# Fitting a nanobody to a helical surface of a CATRA system-associated protein

How does a binder grip a surface that is partly greasy and partly charged? Our target, a CATRA system-associated protein from Streptomycetaceae, presents helices on which leucines and alanines lie beside acidic and polar side chains. A binder must cover the former without stripping water from the latter and leaving them unpartnered.

Target sequence: MAGVDVHVVLTTLENLGGWRMRDDRAWWEVGTALDELRVAVDRDDRDALRAAHRALAFLTPGGARAEPGPAGIPPHLRAQRDLLLNDLAALAAEEAAGDVRHGDSGR

Starting nanobody: QVQLQESGGGLVQAGGSLRLSCVASGRSISRNLMVWFRQAPGKERKFVAAIISEFTVYAESVKGRFTISRDNAKNTVHLQMNSLKPEDTAVYYCHSFDLDLQEEYWGKGTQVTVSS

Predicted complex (target, then binder):
């Protein structure tokens, strides 16, 4: 099971639209992870996708004692997230079609 | 548990229009990735259109002719198909992926036949 299930990445990206972060530094870290996701998608590199997703998921706001952040997603990161979400949704759809053709050996 | 039921298929002449509907029951689809696929006889199932959140994605062969939409109040996804061509003839399947549960569901399909 190399790489990552695209649907897990979609879930994180969907949730990201509603994140509230502590400050601009926190959003900068999110932006770095989104850049890595963009590269992984463009290269069709599932191991890189898994690594970038894990980095993004670590930044999820709200642990048990997380203070509410005042900053919603900056416009430029929302645009980046939207493009990634669209591309990954297309990839997920192609995989669903391919699963029927492939006859899956691991399911 | 989600059950999907497609409707709206049928026979139509080239240049005509059809509106497919996919009604979901059991759970809300508001957070789901919803996809229309089609499968022509003897061919692989192919992606047609998808909707997630407020964003739509289309296969190149249907861009400008087909429009996917979602009505969360009715738990329904639609595919408006305009300027139909014989090449659009296929069984059209509704597919739902629940992002929270990580589970997929398929409808039984509806036949669309476009005559020249």

Every binding verdict here comes from evaluating predicted structures, so neither structures nor outcomes are measured. Residues are numbered sequentially along each chain, not by an antibody scheme.

The nanobody uses its three binding loops, CDR1 to CDR3, along with framework residues Phe37 and Phe47, which both meet target Ala93. Each variant mutates the best nanobody so far, the incumbent, and is compared with it.

## 1. Leu99 to Arg

Predicted affinity following Leu99 to Arg turns out lower. In CDR3, Leu99 hydrogen-bonds through its backbone to target Thr11 and rests against target Glu14. Arginine might seem a natural partner for that glutamate, but the variant cannot be placed reliably on the target. Leucine's shape may matter more than an added charge.

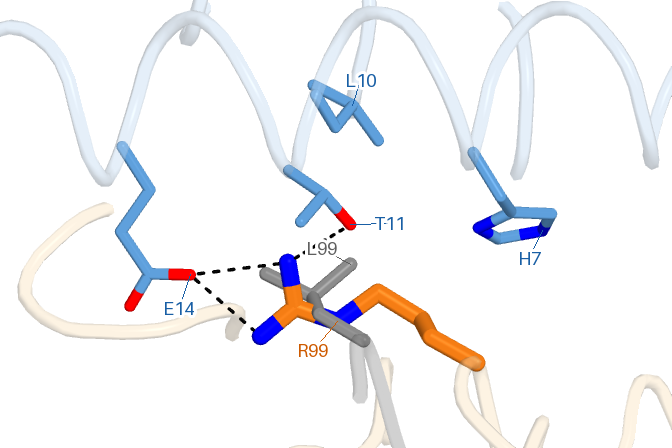
Binder Leu99 to Arg, with the old side chain gray, the new one orange, and target His7, Leu10, Thr11 and Glu14 blue. In every panel, a dashed line is a polar contact in that particular model; a bond that most other predictions lack is treated as absent in the text.

## 2. Phe55 to Arg, His95 to Val, Phe97 to Glu

This variant's computed affinity decreases. Originally, Phe55 in CDR2 lies against target Asp82, while in CDR3 His95 grazes target Ala96 and Phe97 meets target His7. Trading aromatic rings for charges could make burial costly, but the new arrangement is uncertain and no single mutation can be blamed.

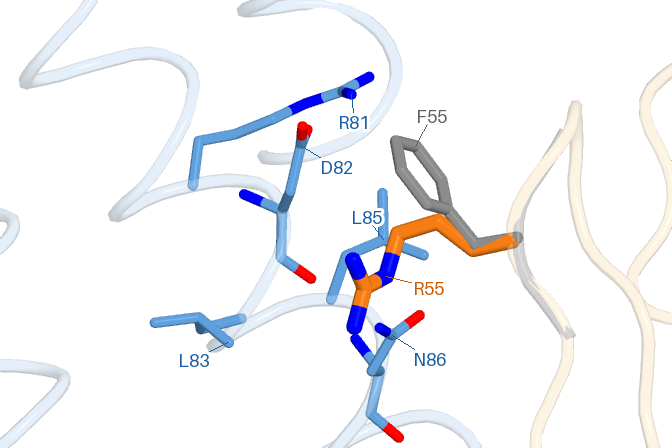
Binder Phe55 to Arg, overlaid on the earlier design's pose, with target Arg81, Asp82, Leu83, Leu85 and Asn86.

## 3. Arg31 to Tyr, Leu33 to Ile, Leu99 to Phe

Carrying these mutations, the modelled complex appears less stable than the incumbent's. In CDR1, Arg31 normally hydrogen-bonds to target Asn15, and Leu33 skims target His7, Leu10, Ala89 and Ala92. Both change shape as a ring replaces binder Leu99, and without a dependable structure we cannot say which contacts survive.

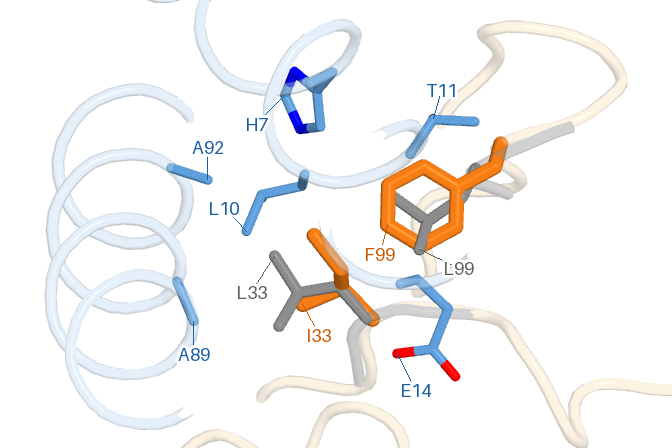
Binder Leu99 to Phe and Leu33 to Ile, with target His7, Leu10, Thr11, Glu14, Ala89 and Ala92.

## 4. Arg31 to Trp, Ser53 to Gly, Phe55 to Ile

When these mutations are applied, contact with the target is expected to weaken. Tryptophan replaces the partner of target Asn15, glycine removes a CDR2 hydroxyl near target Glu14, and isoleucine replaces the ring beside target Asp82. Glycine may also loosen the loop, but no clear binding geometry emerges to explain the result.

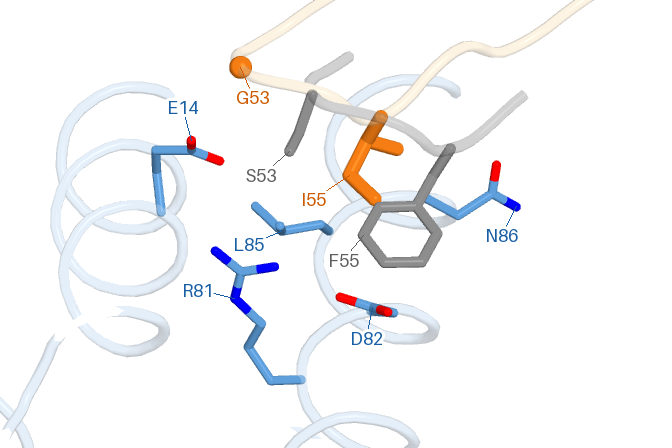
Binder Phe55 to Ile and Ser53 to Gly, with target Glu14, Arg81, Asp82, Leu85 and Asn86.

## 5. Gln102 to Lys

With Gln102 to Lys, predicted binding weakens. This CDR3 glutamine hydrogen-bonds to target Thr11. Its neutral amide can both donate and accept, whereas lysine only donates and is costly to remove from water. That is a plausible cause, though the lysine's own contacts remain unresolved.

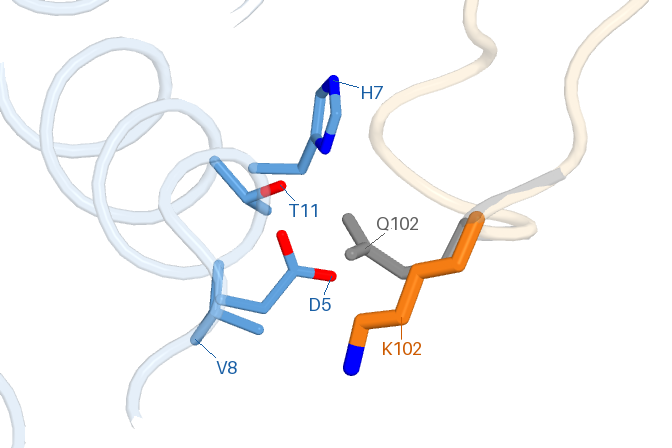
Binder Gln102 to Lys, with target Asp5, His7, Val8 and Thr11.

## 6. Leu33 to Ala

For Leu33 to Ala, the model reports impaired binding. The leucine makes only glancing contact with target His7, Leu10, Ala89 and Ala92, yet shortening it leaves the nanobody without a convincing placement. Even a loosely fitting side chain may usefully fill space.

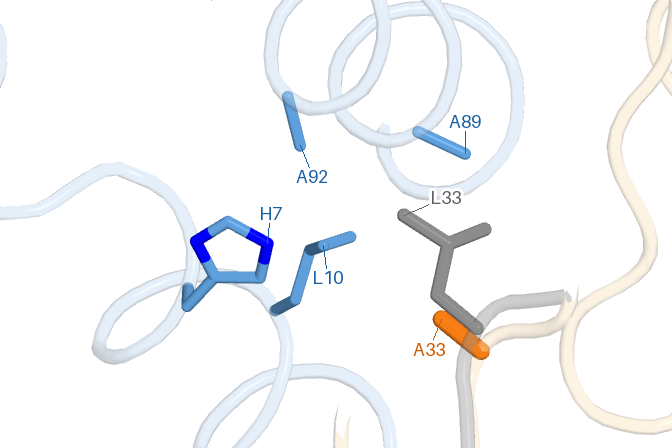
Binder Leu33 to Ala, with target His7, Leu10, Ala89 and Ala92.

## 7. Val35 to Leu, Ile52 to Trp, Leu99 to Ser

Predicted affinity following these mutations turns out lower, so the starting design remains the incumbent. Val35 in CDR1 sits against target Ala93, and Ile52 in CDR2 against target Leu85. Enlarging both may crowd the interface while serine gives up nonpolar surface beside target Glu14, but the structure is too uncertain to tell.

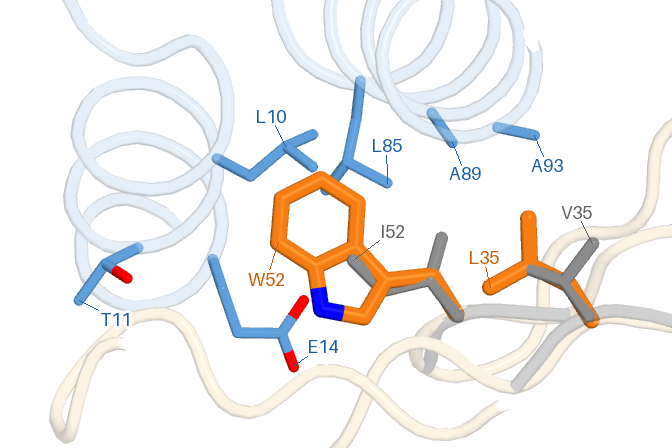
Binder Ile52 to Trp and Val35 to Leu, overlaid on the earlier design's pose, with target Leu10, Thr11, Glu14, Leu85, Ala89 and Ala93.

## 8. Phe55 to Ala

The Phe55 to Ala variant's predicted affinity increases greatly, and it becomes the incumbent. Where the ring lay against charged target Asp82, the methyl group meets nonpolar target Leu85. Binder Ile52 also gains contact with target Leu10. A reasonable inference is that the bulky, rigid ring kept CDR2 from settling onto these leucines.

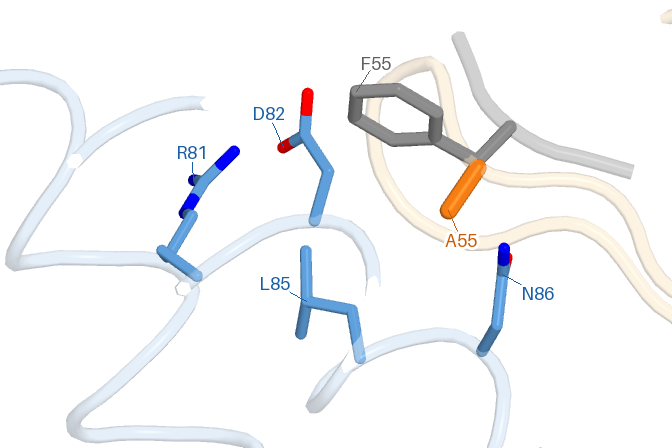
Binder Phe55 to Ala, with target Arg81, Asp82, Leu85 and Asn86.

## 9. Ala55 to Leu

Carrying Ala55 to Leu, the modelled complex appears more stable, and the mutation is kept. Leucine reaches both target Asp82 and Leu85, although binder Ile52 loses its close contact with the latter. Evidently, neither being small nor avoiding the aspartate is essential. A flexible aliphatic chain probably fills this space in a way the flat ring cannot.

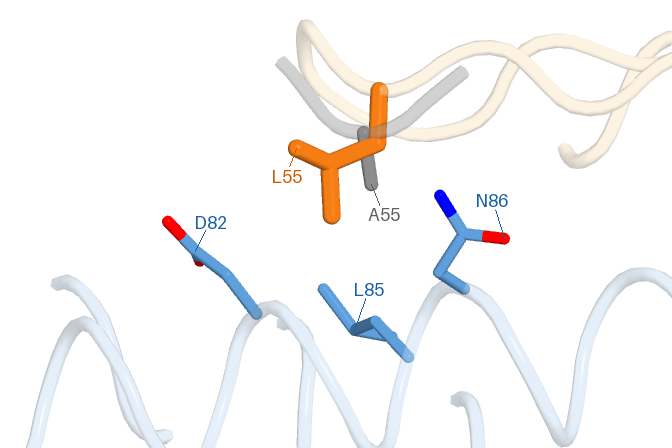
Binder Ala55 to Leu, with target Asp82, Leu85 and Asn86.

## 10. Asn32 to Asp

When Asn32 to Asp is applied, binding is expected to weaken, and the incumbent stays. Neither side chain at this CDR1 position touches the target consistently, so the contacts do not explain the result. The added charge might act through loop shape or longer-range repulsion.

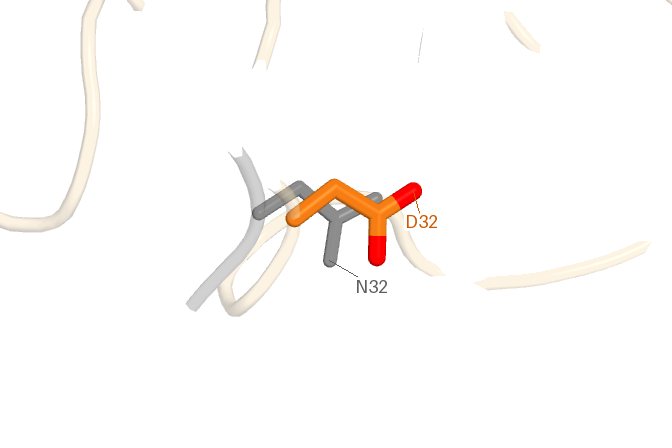
Binder Asn32 to Asp, with no target residue near enough to draw.

## 11. Leu33 to Phe, Leu55 to Asn, Val57 to Thr

With these mutations, predicted binding holds roughly steady, and none is kept. Phe33 presses against target His7, Leu10, Ala89 and Ala92, which leucine only brushed. However, Asn55 retains target Asp82 but loses target Leu85, and Thr57 in CDR2 loosens valine's contact with target Asn86 and Ala90.

Elsewhere, binder Arg45 hydrogen-bonds to the backbone of target Ala96, binder Phe47 and Ile52 gain target Ala90 and Leu85 respectively, and binder Gln102 loses target His7. Gains and losses may simply cancel.

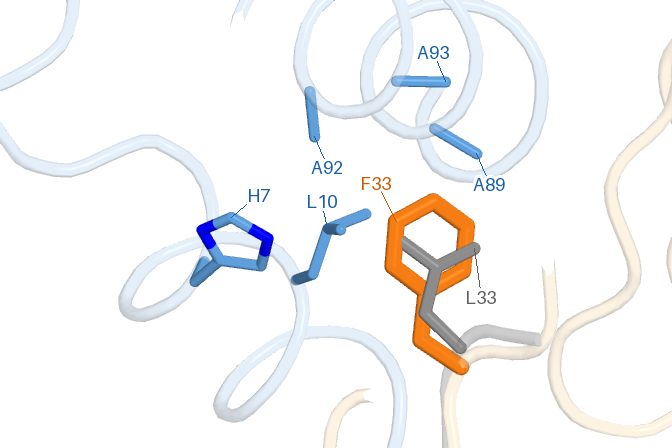
Binder Leu33 to Phe, with target His7, Leu10, Ala89, Ala92 and Ala93.

## 12. Leu33 to Phe

For Leu33 to Phe alone, the model reports essentially unaltered binding, so the incumbent stands. The ring again fits against target His7, Leu10, Ala89 and Ala92. Binder Ser53 gains a hydrogen bond to target Glu14, while binder Gln102 again loses target His7. Closer packing at one position need not improve the whole interface.

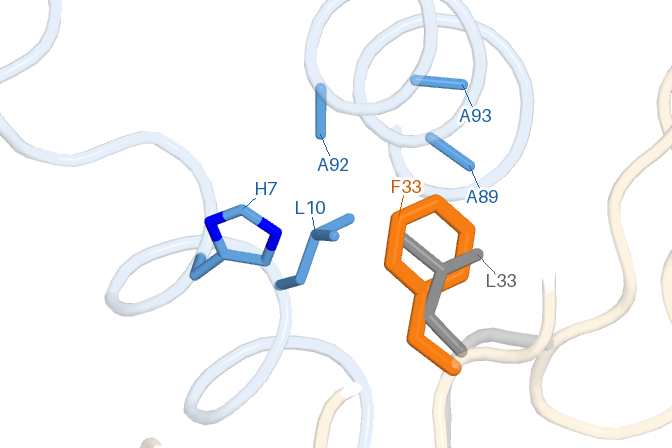
Binder Leu33 to Phe alone, with target His7, Leu10, Ala89, Ala92 and Ala93.

## 13. Arg31 to His

Computed affinity following Arg31 to His turns out about the same, and arginine is retained. The hydrogen bond to target Asn15 disappears, and histidine finds no lasting partner. That bond seems to contribute little here, perhaps because water can replace it.

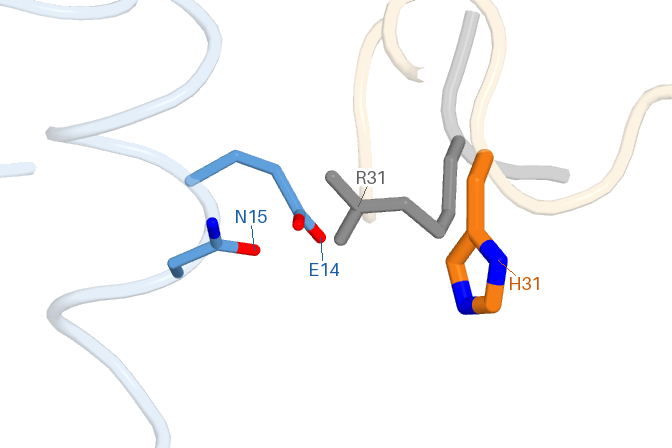
Binder Arg31 to His, with target Glu14 and Asn15.

## 14. Leu99 to Val

The Leu99 to Val variant's predicted affinity decreases sharply. In the incumbent, Leu99 lies against target Thr11 and Glu14 and keeps its backbone hydrogen bond to the threonine. With valine, no trustworthy complex emerges. Being shorter and branched nearer the backbone, it may both lose packing and disturb that bond.

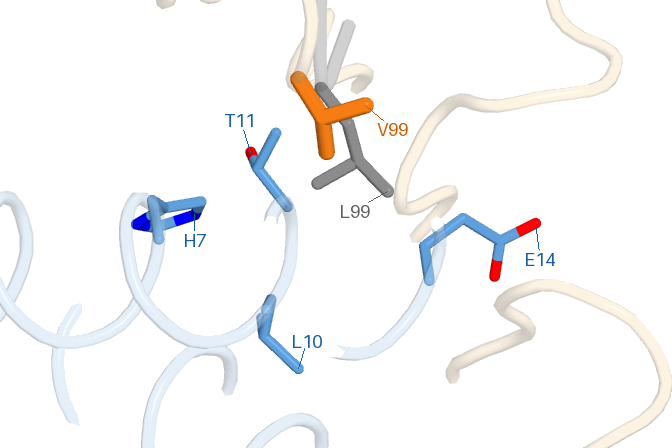
Binder Leu99 to Val, with target His7, Leu10, Thr11 and Glu14.

## 15. Ile52 to Leu

Carrying Ile52 to Leu, the modelled complex appears far less stable than the incumbent's. Isoleucine sits firmly against target Leu10, whereas leucine only grazes target Leu10, Glu14 and Leu85. Because the two side chains are isomers, the likely cause is the position of the branch.

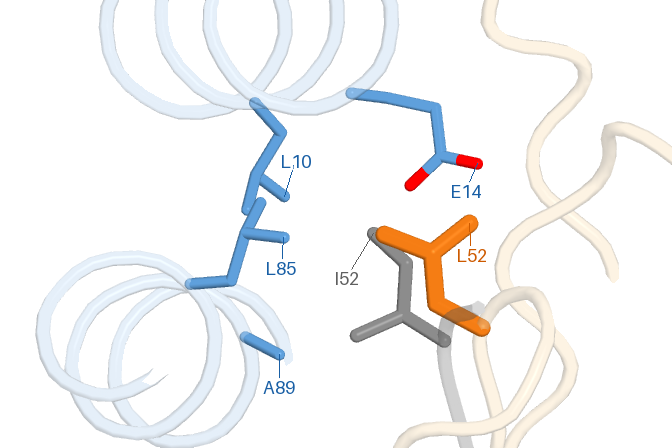
Binder Ile52 to Leu, with target Leu10, Glu14, Leu85 and Ala89.

## 16. Asn32 to Asp, Leu33 to Phe, Val57 to Thr

When these mutations are applied, binding is predicted to strengthen, and all three are kept. Asp32 still has no stable target contact, Phe33 again covers target His7, Leu10, Ala89 and Ala92, and Thr57 only skims target Asn86, Ala89 and Ala90. Elsewhere, binder Arg31 gains a salt bridge to target Glu14, and binder Ile52 adds contact with target Glu14 and Leu85.

Alone, Asp32 was unfavorable and Phe33 neutral, while Thr57 was never isolated. The gain therefore belongs to the combination, which may reposition CDR1 and CDR2.

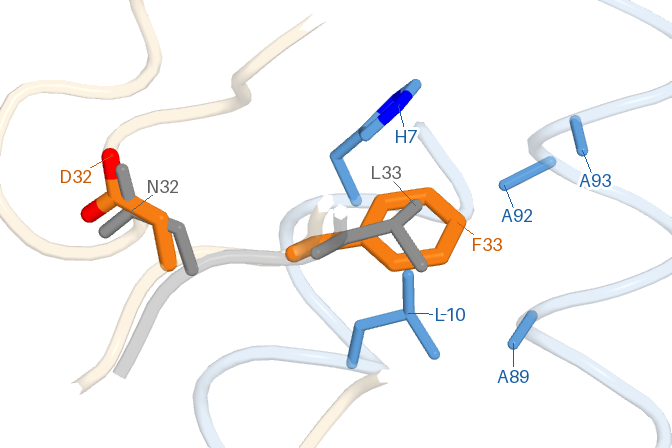
Binder Leu33 to Phe and Asn32 to Asp, with target His7, Leu10, Ala89, Ala92 and Ala93.

## What the predictions favor

Variant 16 is the best overall, with a confidently modelled interface and far better predicted binding than the start. It carries Asn32 to Asp, Leu33 to Phe, Phe55 to Leu and Val57 to Thr.

Final nanobody: QVQLQESGGGLVQAGGSLRLSCVASGRSISRDFMVWFRQAPGKERKFVAAIISELTTYAESVKGRFTISRDNAKNTVHLQMNSLKPEDTAVYYCHSFDLDLQEEYWGKGTQVTVSS

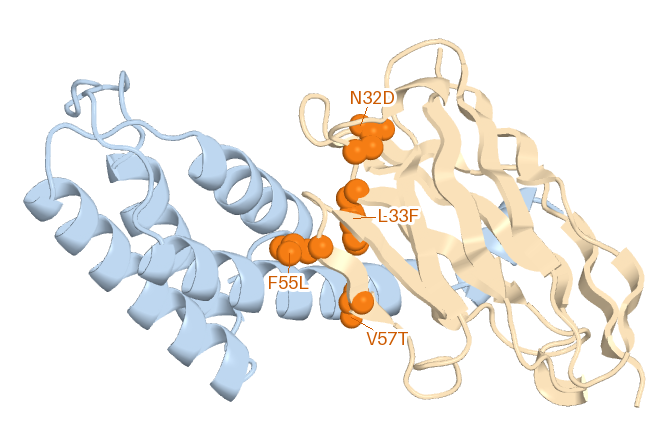
The final complex, with the target pale blue, the binder pale orange, and side chains that differ from the start as orange spheres.

Above all, the predictions favor aliphatic side chains of particular shapes: isoleucine at binder position 52 against target Leu10, Glu14 and Leu85, leucine at 55 against target Asp82 and Leu85, and leucine at 99 against target Thr11 and Glu14. Binder position 33 accepts leucine or phenylalanine. Binder Val35, Phe37 and Phe47 cover the region around target Ala93, and binder Phe97 meets target His7, though their individual contributions are untested.

Among polar contacts, the predictions prefer glutamine to lysine at binder position 102, beside target Thr11. Binder Ser53 ends up hydrogen-bonded to target Arg81, and binder Arg31 pairs with target Glu14 and Asn15, although histidine was tolerated before the salt bridge formed. Binder Glu44 lies near target Asp99, a possible repulsion that remains unexplored.

On the binder, the predictions argue against phenylalanine at 55, alanine at 33, aspartate at 32 by itself, and every replacement tried at 52 and 99, where even a seemingly conservative swap is computed to be very costly.